# Substitutions in an antibody Fv against a HigA family antidote protein

The target is the addiction module antidote protein, HigA family, from Enterobacterales, possibly a single domain of it.

Target sequence: MSTEKSEPTTVGEMLNEEFLIPLNISPNELAALMGTSHERIRLIIENGQRLTPEEAMLFSEIFSTDVLFWTRLQKIHDAWASK

Starting Fv, with heavy (HC) and light (LC) chains each numbered sequentially: VH: QVQLVESGGGVVQPGRSLRLSCAASGFTFSDYNMHWVRQAPGKGLEWVALILHDGSRKYYADSVKGRFTISRDNSKNTVYLQVNTLRAEDTALYYCARDSPSGLLGLFGSFDYWGQGTLVTVSS VL: QSVLTQPPSVSAAPGQMVTISCSGSSSNIGAFHVSWYQHLPGTAPKLLIYDNNKRPSGIPDRFSGSKSGTSVTLGITGLQTGDEADYYCGTVDLSRRAGVFGGGTKLTVL

Here is the predicted structure of the unmutated complex.
Amino acid sequence: MSTEKSEPTTVGEMLNEEFLIPLNISPNELAALMGTSHERIRLIIENGQRLTPEEAMLFSEIFSTDVLFWTRLQKIHDAWASK
Amino acid sequence: QVQLVESGGGVVQPGRSLRLSCAASGFTFSDYNMHWVRQAPGKGLEWVALILHDGSRKYYADSVKGRFTISRDNSKNTVYLQVNTLRAEDTALYYCARDSPSGLLGLFGSFDYWGQGTLVTVSS
Amino acid sequence: QSVLTQPPSVSAAPGQMVTISCSGSSSNIGAFHVSWYQHLPGTAPKLLIYDNNKRPSGIPDRFSGSKSGTSVTLGITGLQTGDEADYYCGTVDLSRRAGVFGGGTKLTVL
């Protein structure tokens, strides 16, 4: 049972809307920096797939965010979705 | 020993242009992103511009977009700031700073070495 | 009118401790690592703290940094007269797509 009325921001939404677009970084460029496929980035952004712990750490290194920024965002969404 | 030496400052009239230079030594210049930071008289530090190690990306403060251009020549270990259409509010000591890479992209690391600055005075 | 807010000045006696606060928002301190710089007028700024709480080589451990939410704090213990300087916090702000600094804090050691 959940008392929350709205879906929290996904990691993919935060990544695309608050990092990639404002910094003018393409998904292909991000995939290269991570050593992963363009398809994996697409799944995160478009399909709202969850990050692995390694991917969350890579994001923090790439974007110079706090190490827990991405995991915390994901945990908030996970808690909402489990209801 | 890491050194950054800025030059090219001077006294200029509003609307004129200057080219600032920062000569780097003591490190592999082409591995590092570089920044310009300025300080107006009696004011705090203001970030101005960033250029990535390979020159592929450049970022500017809103206050200077469209008027300033950052560039680099890795064969000469030099970063440049072309400052056009100068205004009175551009009067400042301009520092060159090295970005110590803390992320793989290197956009937003820390400034571990700074030059002594070059003074730009815009006076009518 | 700095994006990051610092007190304009702080003071304490030699040997004592002082803290300098720096407040921001979710678009800067809340998302990104923060650095601290010491600036003695007439000299180049000097990096004191990076990645919120790490010290570069050569910075004594009496300088410390911490982060809570959208604020960071620089701590200085065992104050010395040579610590009189301006201190700046710095990070990036995503909404501005720019580096940002606090307005600076003048430390006086009396």

The structures and binding effects described here, however plausible, were computed and not measured.

## Trial 1

Per the model, LC H33R with LC R97H probably enhanced recognition of the target greatly. In CDR-L1, LC Arg33 kept the histidine's hydrogen bonds to the backbone of target Ser64 and Thr65. It traded packing on Asp66 for packing on Ser64 and added a hydrogen bond to Ser60, plausibly through its longer reach. In CDR-L3, LC His97 still rested against target Pro22 but lost a hydrogen bond to its backbone. This pair became the parent, the design to beat.

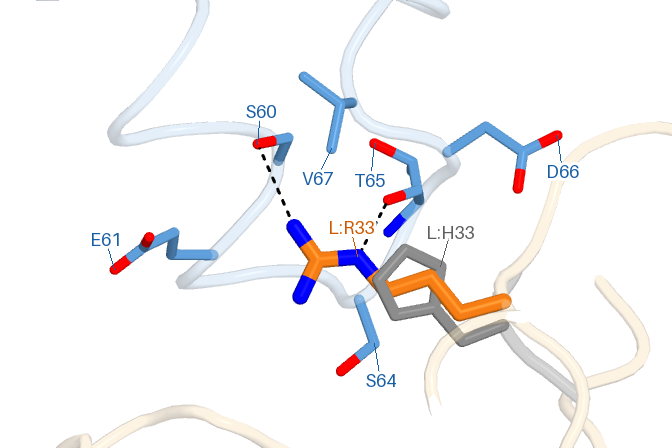
LC H33R beside target Ser60, Glu61 and Ser64 to Val67, with the old side chain gray, the new one orange and the target blue. The close-ups each come from a single predicted structure, whose polar contacts are dashed; only those that persist from model to model count as bonds in the text.

## Trial 2

The takeaway for HC L104P with HC F108L was that predicted binding held about steady. In CDR-H3, proline gave up the leucine's contact with target Leu33, while HC Leu108 still bonded to target Ser64 through its backbone. Neither original side chain seemed essential, but the parent stayed.

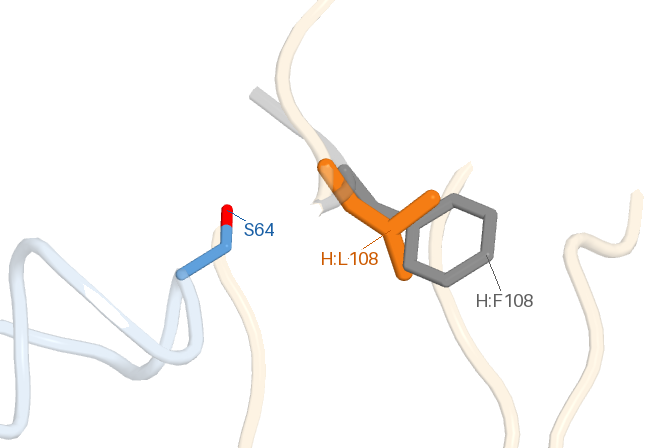
HC F108L beside target Ser64.

## Trial 3

The computed binding call for HC L104I with LC I29Y was a large loss. HC Leu104 had lain against target Leu33 and LC Ile29 had only grazed Asp66; the variant could not be placed reliably. Since position 104 had tolerated proline, the bulky tyrosine in CDR-L1 was the likelier, though unproven, cause.

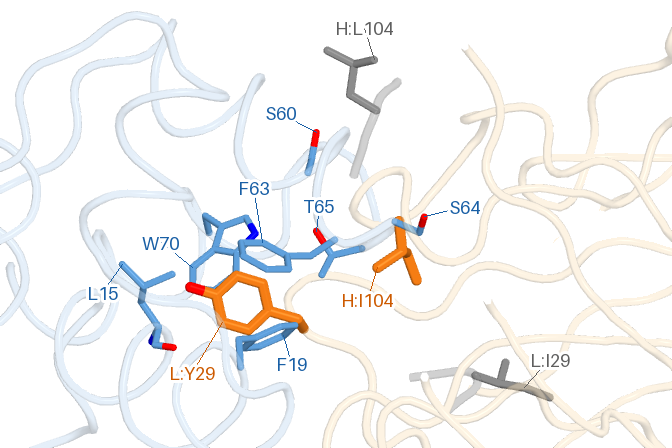
HC L104I and LC I29Y overlaid on the parent's pose, with target residues including Phe19, Phe63 and Trp70.

## Trial 4

Against the parent, HC L105F with HC F108T was predicted to bind worse. HC Phe105 met the same hydrophobic patch as the leucine: target Ile25, Leu33 and Ile62. HC Thr108 lost the backbone hydrogen bond to target Ser64, perhaps because its branched side chain shifted the loop. A new bond from HC Arg57 to the target's Leu23 backbone did not compensate.

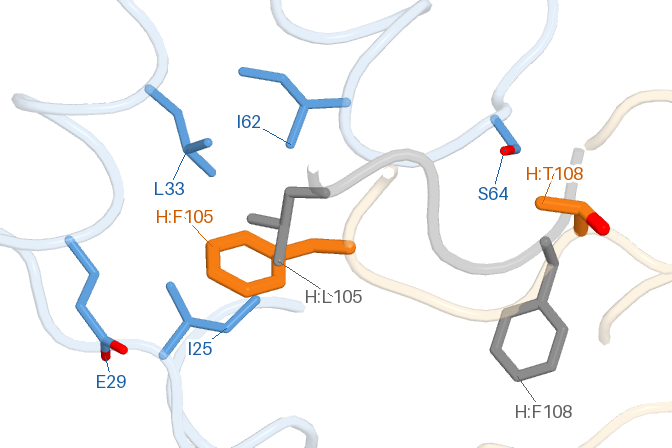
HC L105F and HC F108T with target Ile25, Leu33, Ile62 and Ser64.

## Trial 5

Modelled binding after HC R57F with LC L94V was much weaker, and no dependable pose emerged. In CDR-H2, HC Arg57 had formed a salt bridge with target Glu29, bonded to the Asn24 backbone and leaned on Ile25. Phenylalanine can make neither polar contact. In CDR-L3, valine may also have been too short to replace leucine against target Glu18 and Phe19.

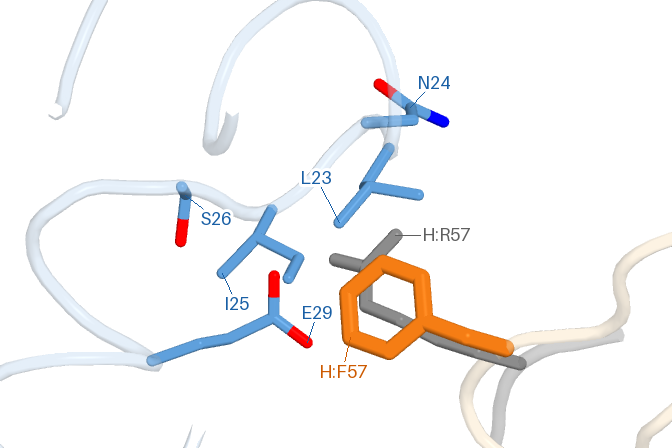
HC R57F overlaid on the parent's pose, near target Asn24, Ile25 and Glu29.

## Trial 6

Per the model, LC R33T with LC N52K probably impaired recognition severely. LC Thr33 still bonded to the target's Ser64 backbone but lost Ser60 and Thr65. In CDR-L2, LC Lys52 turned a hydrogen bond with target Asp66 into a salt bridge, which apparently could not offset the arginine's wider network.

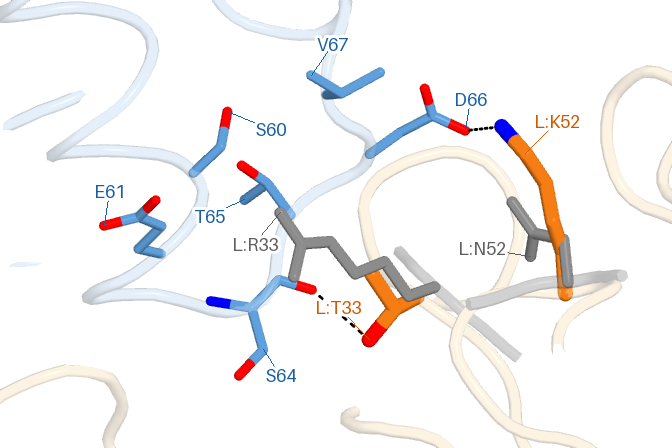
LC R33T and LC N52K with target Ser60, Ser64, Thr65 and Asp66.

## Trial 7

For HC R57M with LC R33Y, the takeaway was that predicted binding deteriorated sharply. No trustworthy pose was found, so the new contacts were unknown. Replacing both arginines removed the positive charge facing target Glu29 and the flexible hydrogen-bond donor serving Ser60, and either could have mattered.

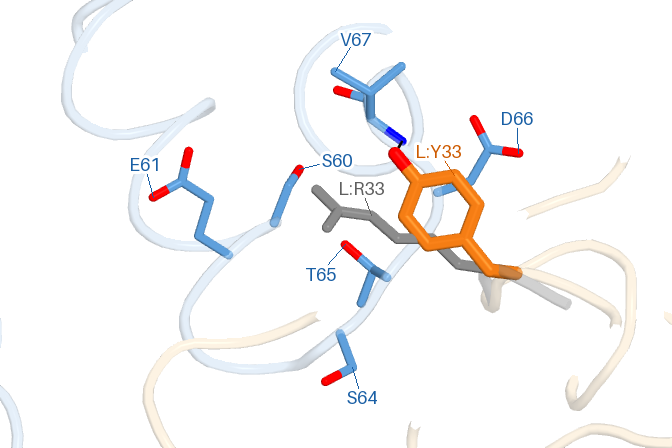
LC R33Y with target Ser60, Glu61, Ser64 and Thr65.

## Trial 8

The model's binding call for HC L107R with LC F32L was a loss. HC Leu107 had nestled against target Leu23, whereas arginine merely brushed Ile62, suggesting that charge suited this nonpolar spot poorly. LC Leu32 kept the phenylalanine's partners, target Phe19 and Thr65, but LC Leu94 lost contact with Glu18.

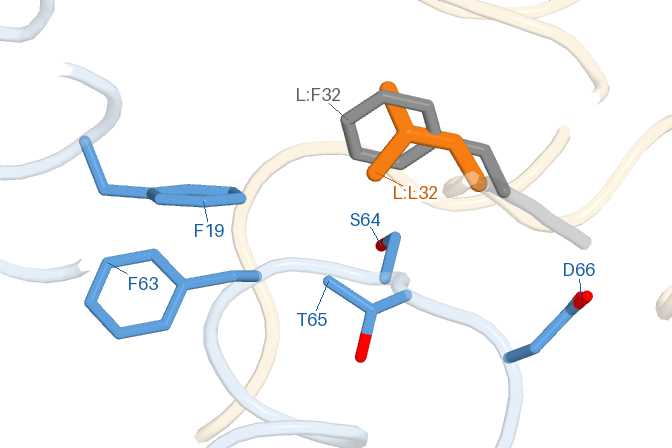
LC F32L with target Phe19 and Thr65.

## Trial 9

HC F108H with LC A31Y came out worse than the parent in predicted binding. HC His108 touched target Ser64 but lacked the earlier backbone hydrogen bond. LC Tyr31, like alanine, bonded backbone to backbone with target Asp66 and sat against Phe69, so its added bulk brought no new partner.

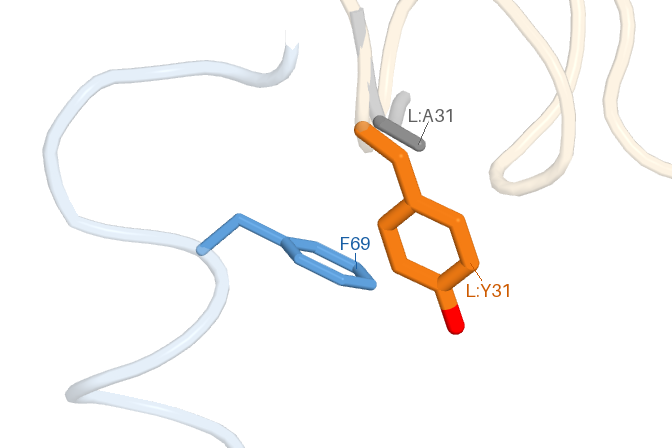
LC A31Y beside target Phe69.

## Trial 10

Binding after HC P101K with LC A98S was predicted to be stronger. Neither original residue had held a steady target contact, nor did LC Ser98. HC Lys101, however, reached from CDR-H3 to form a salt bridge with target Glu61 and hydrogen bonds to its backbone and to Ser64. This made lysine the likelier contributor, although it was not tested alone. Both substitutions entered the parent.

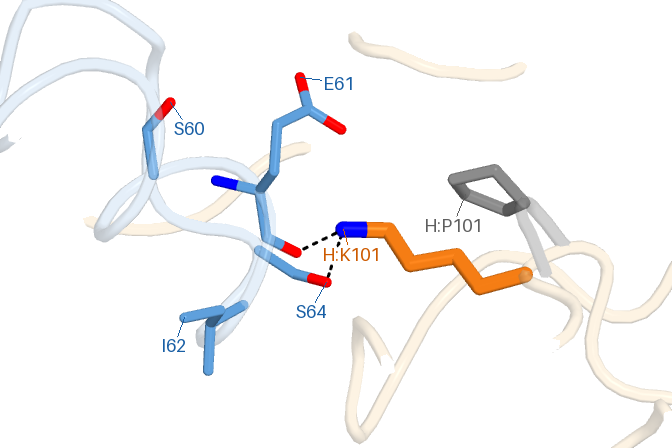
HC P101K with target Ser60, Glu61, Ile62 and Ser64.

## Trial 11

Per the model, LC R33K with LC N52I probably damaged recognition badly. In this parent, LC Arg33 also formed a salt bridge with target Glu61. Lysine kept only the backbone bond to Ser64, suggesting that charge could not stand in for arginine's branched set of donors. Nonpolar LC Ile52 lost the hydrogen bond to target Asp66, and framework LC Lys67 stopped packing against that aspartate.

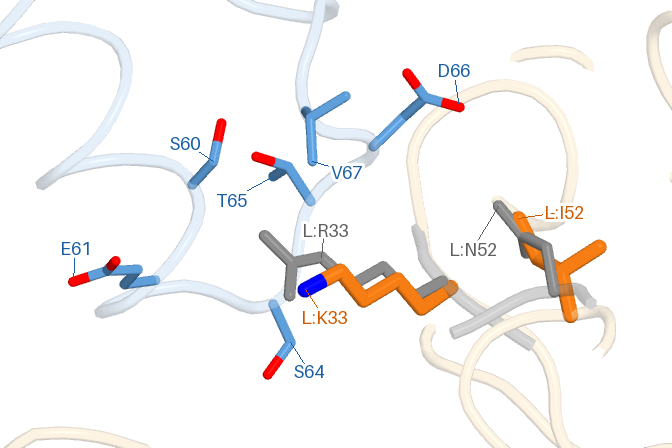
LC R33K and LC N52I with target Ser60, Glu61, Ser64 and Asp66.

## Trial 12

With HC K101H and LC A31Y, the takeaway was a decline in modelled binding. Histidine, shorter and mostly uncharged, only skimmed target Glu61 and Ser64, where lysine had bonded to both. LC Tyr31 again added no partner, and LC Lys67 lost its packing on target Asp66.

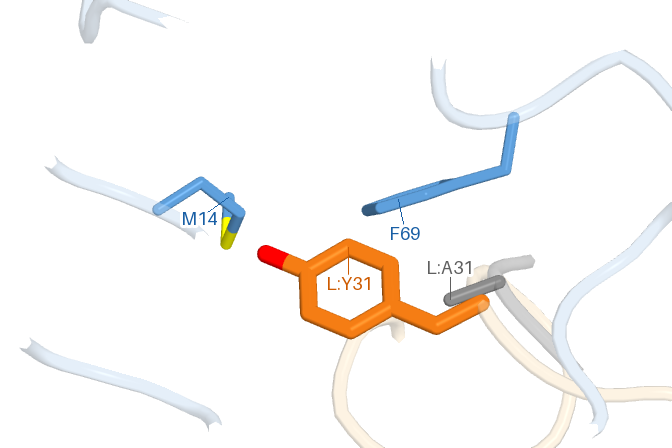
LC A31Y with target Met14 and Phe69.

## Trial 13

The predicted call for HC R57Q with LC G30T was a loss of binding. Neutral HC Gln57 kept the bond to the target's Asn24 backbone but shifted its packing from Ile25 to Asn24 and forfeited the Glu29 salt bridge, a plausible cause. LC Thr30, like glycine, hardly met target Asp66, while LC Lys67 again lost its packing there.

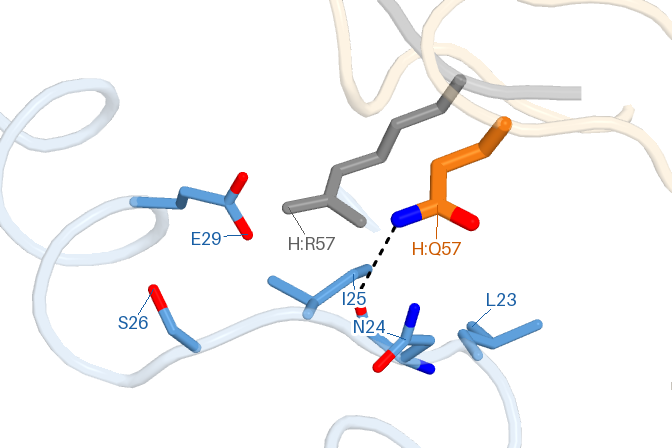
HC R57Q with target Asn24, Ile25 and Glu29.

## Trial 14

Relative to the parent, LC F32Y with LC L94W was expected to bind far worse. LC Tyr32 preserved contact with target Phe19 and Thr65. LC Trp94 kept target Glu18 but exchanged Phe19 for Met14, possibly because it was too large for the leucine's place.

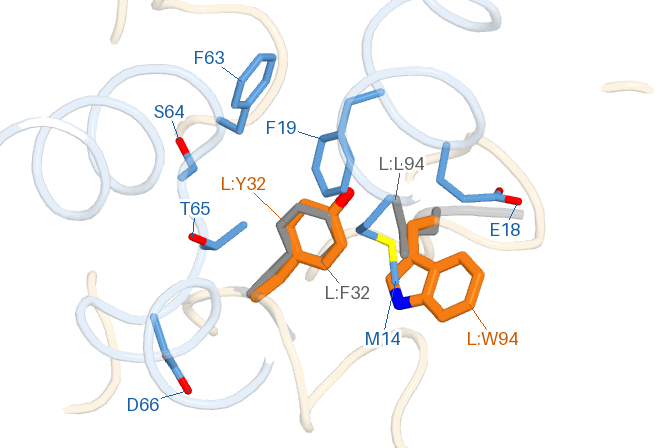
LC F32Y and LC L94W with target Met14, Glu18, Phe19 and Thr65.

## Trial 15

Computed binding after LC R33L with LC H97R was weaker. LC Leu33 retained packing on target Ser64 and Thr65 and the backbone bond to Ser64, but lost the polar links to Ser60, Glu61 and Thr65. Packing alone seemed insufficient. The restored LC Arg97 touched target Pro22, as histidine had, without recovering its original hydrogen bond.

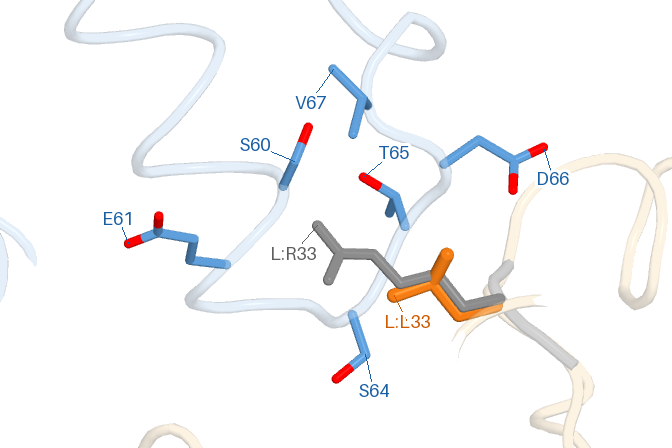
LC R33L with target Ser60, Glu61, Ser64 and Thr65.

## Trial 16

Per the model, HC R57K with LC A31I probably enhanced recognition. HC Lys57 preserved the arginine's contacts, including the salt bridge with target Glu29, and added packing on Asn24. LC Ile31 kept target Asp66 and Phe69 while also reaching Thr65, suggesting that a medium hydrophobic side chain filled this space well. The credit could not be divided, and both were carried forward.

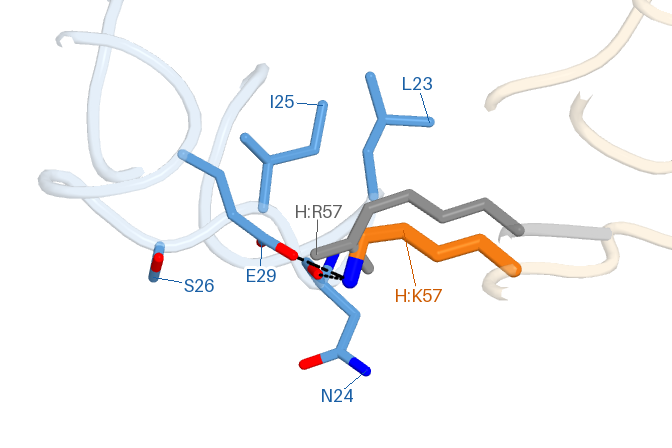
HC R57K with target Asn24, Ile25 and Glu29.

## Trial 17

The takeaway for HC Y59I with LC F32Y was that expected binding deteriorated. In CDR-H2, HC Tyr59 had both covered target Leu23 and bonded to its backbone; isoleucine, lacking the ring and hydroxyl, scarcely reached it. LC Tyr32 kept the same partners as phenylalanine, so the contacts did not explain any effect it had.

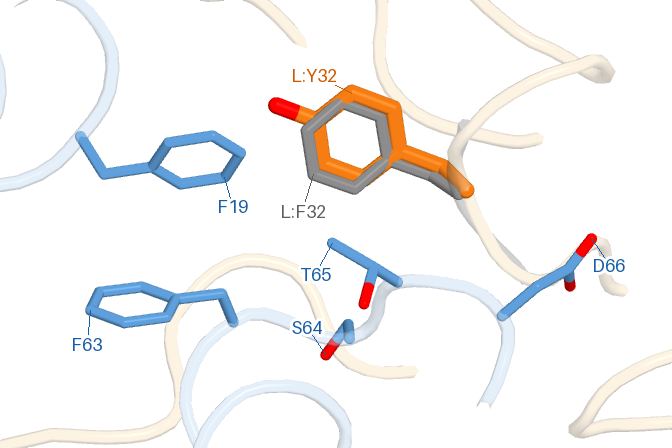
LC F32Y with target Phe19 and Thr65.

## Trial 18

The modelled binding call for HC K101H with LC R33N was a loss. HC His101 bonded to target Ser64, and LC Asn33 held the Ser64 and Thr65 backbone, but both salt bridges to Glu61 and the bonds to Ser60 vanished. HC Leu107 also lost its bond to target Ser64, and LC Asn52 and Lys67 lost contacts with Asp66, suggesting a wider loosening.

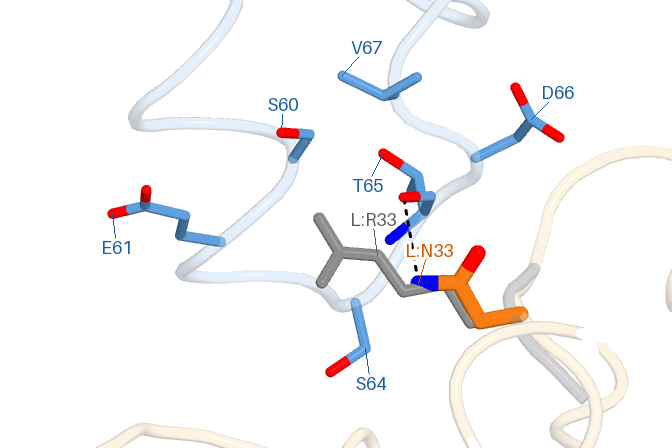
LC R33N with target Ser60, Glu61, Ser64 and Thr65.

## What the target wants from a binder

The best design came from trial 16 and carried HC R57K and P101K with LC A31I, H33R, R97H and A98S. It was predicted to bind far better than the starting Fv, with a confidently modelled interface.

Final sequence: VH: QVQLVESGGGVVQPGRSLRLSCAASGFTFSDYNMHWVRQAPGKGLEWVALILHDGSKKYYADSVKGRFTISRDNSKNTVYLQVNTLRAEDTALYYCARDSKSGLLGLFGSFDYWGQGTLVTVSS VL: QSVLTQPPSVSAAPGQMVTISCSGSSSNIGIFRVSWYQHLPGTAPKLLIYDNNKRPSGIPDRFSGSKSGTSVTLGITGLQTGDEADYYCGTVDLSRHSGVFGGGTKLTVL

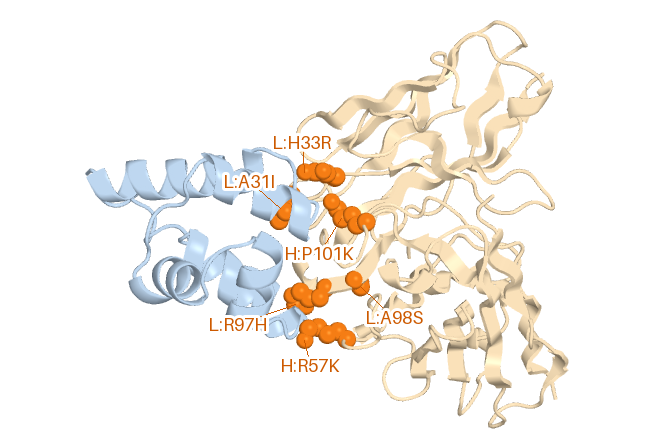
The final complex, with the target pale blue, the binder pale orange and the substituted side chains as orange spheres.

The predictions favored long, positively charged side chains facing the target's acidic residues: arginine at LC 33 and lysine at HC 101 for Glu61, lysine or arginine at HC 57 for Glu29, and the original LC Lys67 for Asp66. LC 33 appeared especially particular, since every replacement of its arginine, even lysine, came in a poorer design.

They also favored preserving hydrogen bonds to the target's Ser64 to Asp66 loop, made by LC 31, LC 33, LC Asn52 and the backbone of HC 107 and 108. Close packing completed the interface: LC Ile31 on target Thr65 and Phe69, LC Phe32 and Leu94 on Phe19, LC His97 on Pro22, and HC Tyr59 on Leu23.

The predictions argued against neutral residues at HC 57 or 101, charge at HC 107, polar side chains at HC 108, tyrosine at LC 29 or 31, and resizing LC Phe32 or Leu94. Because substitutions were always tested in pairs, these single-position preferences remain inferences.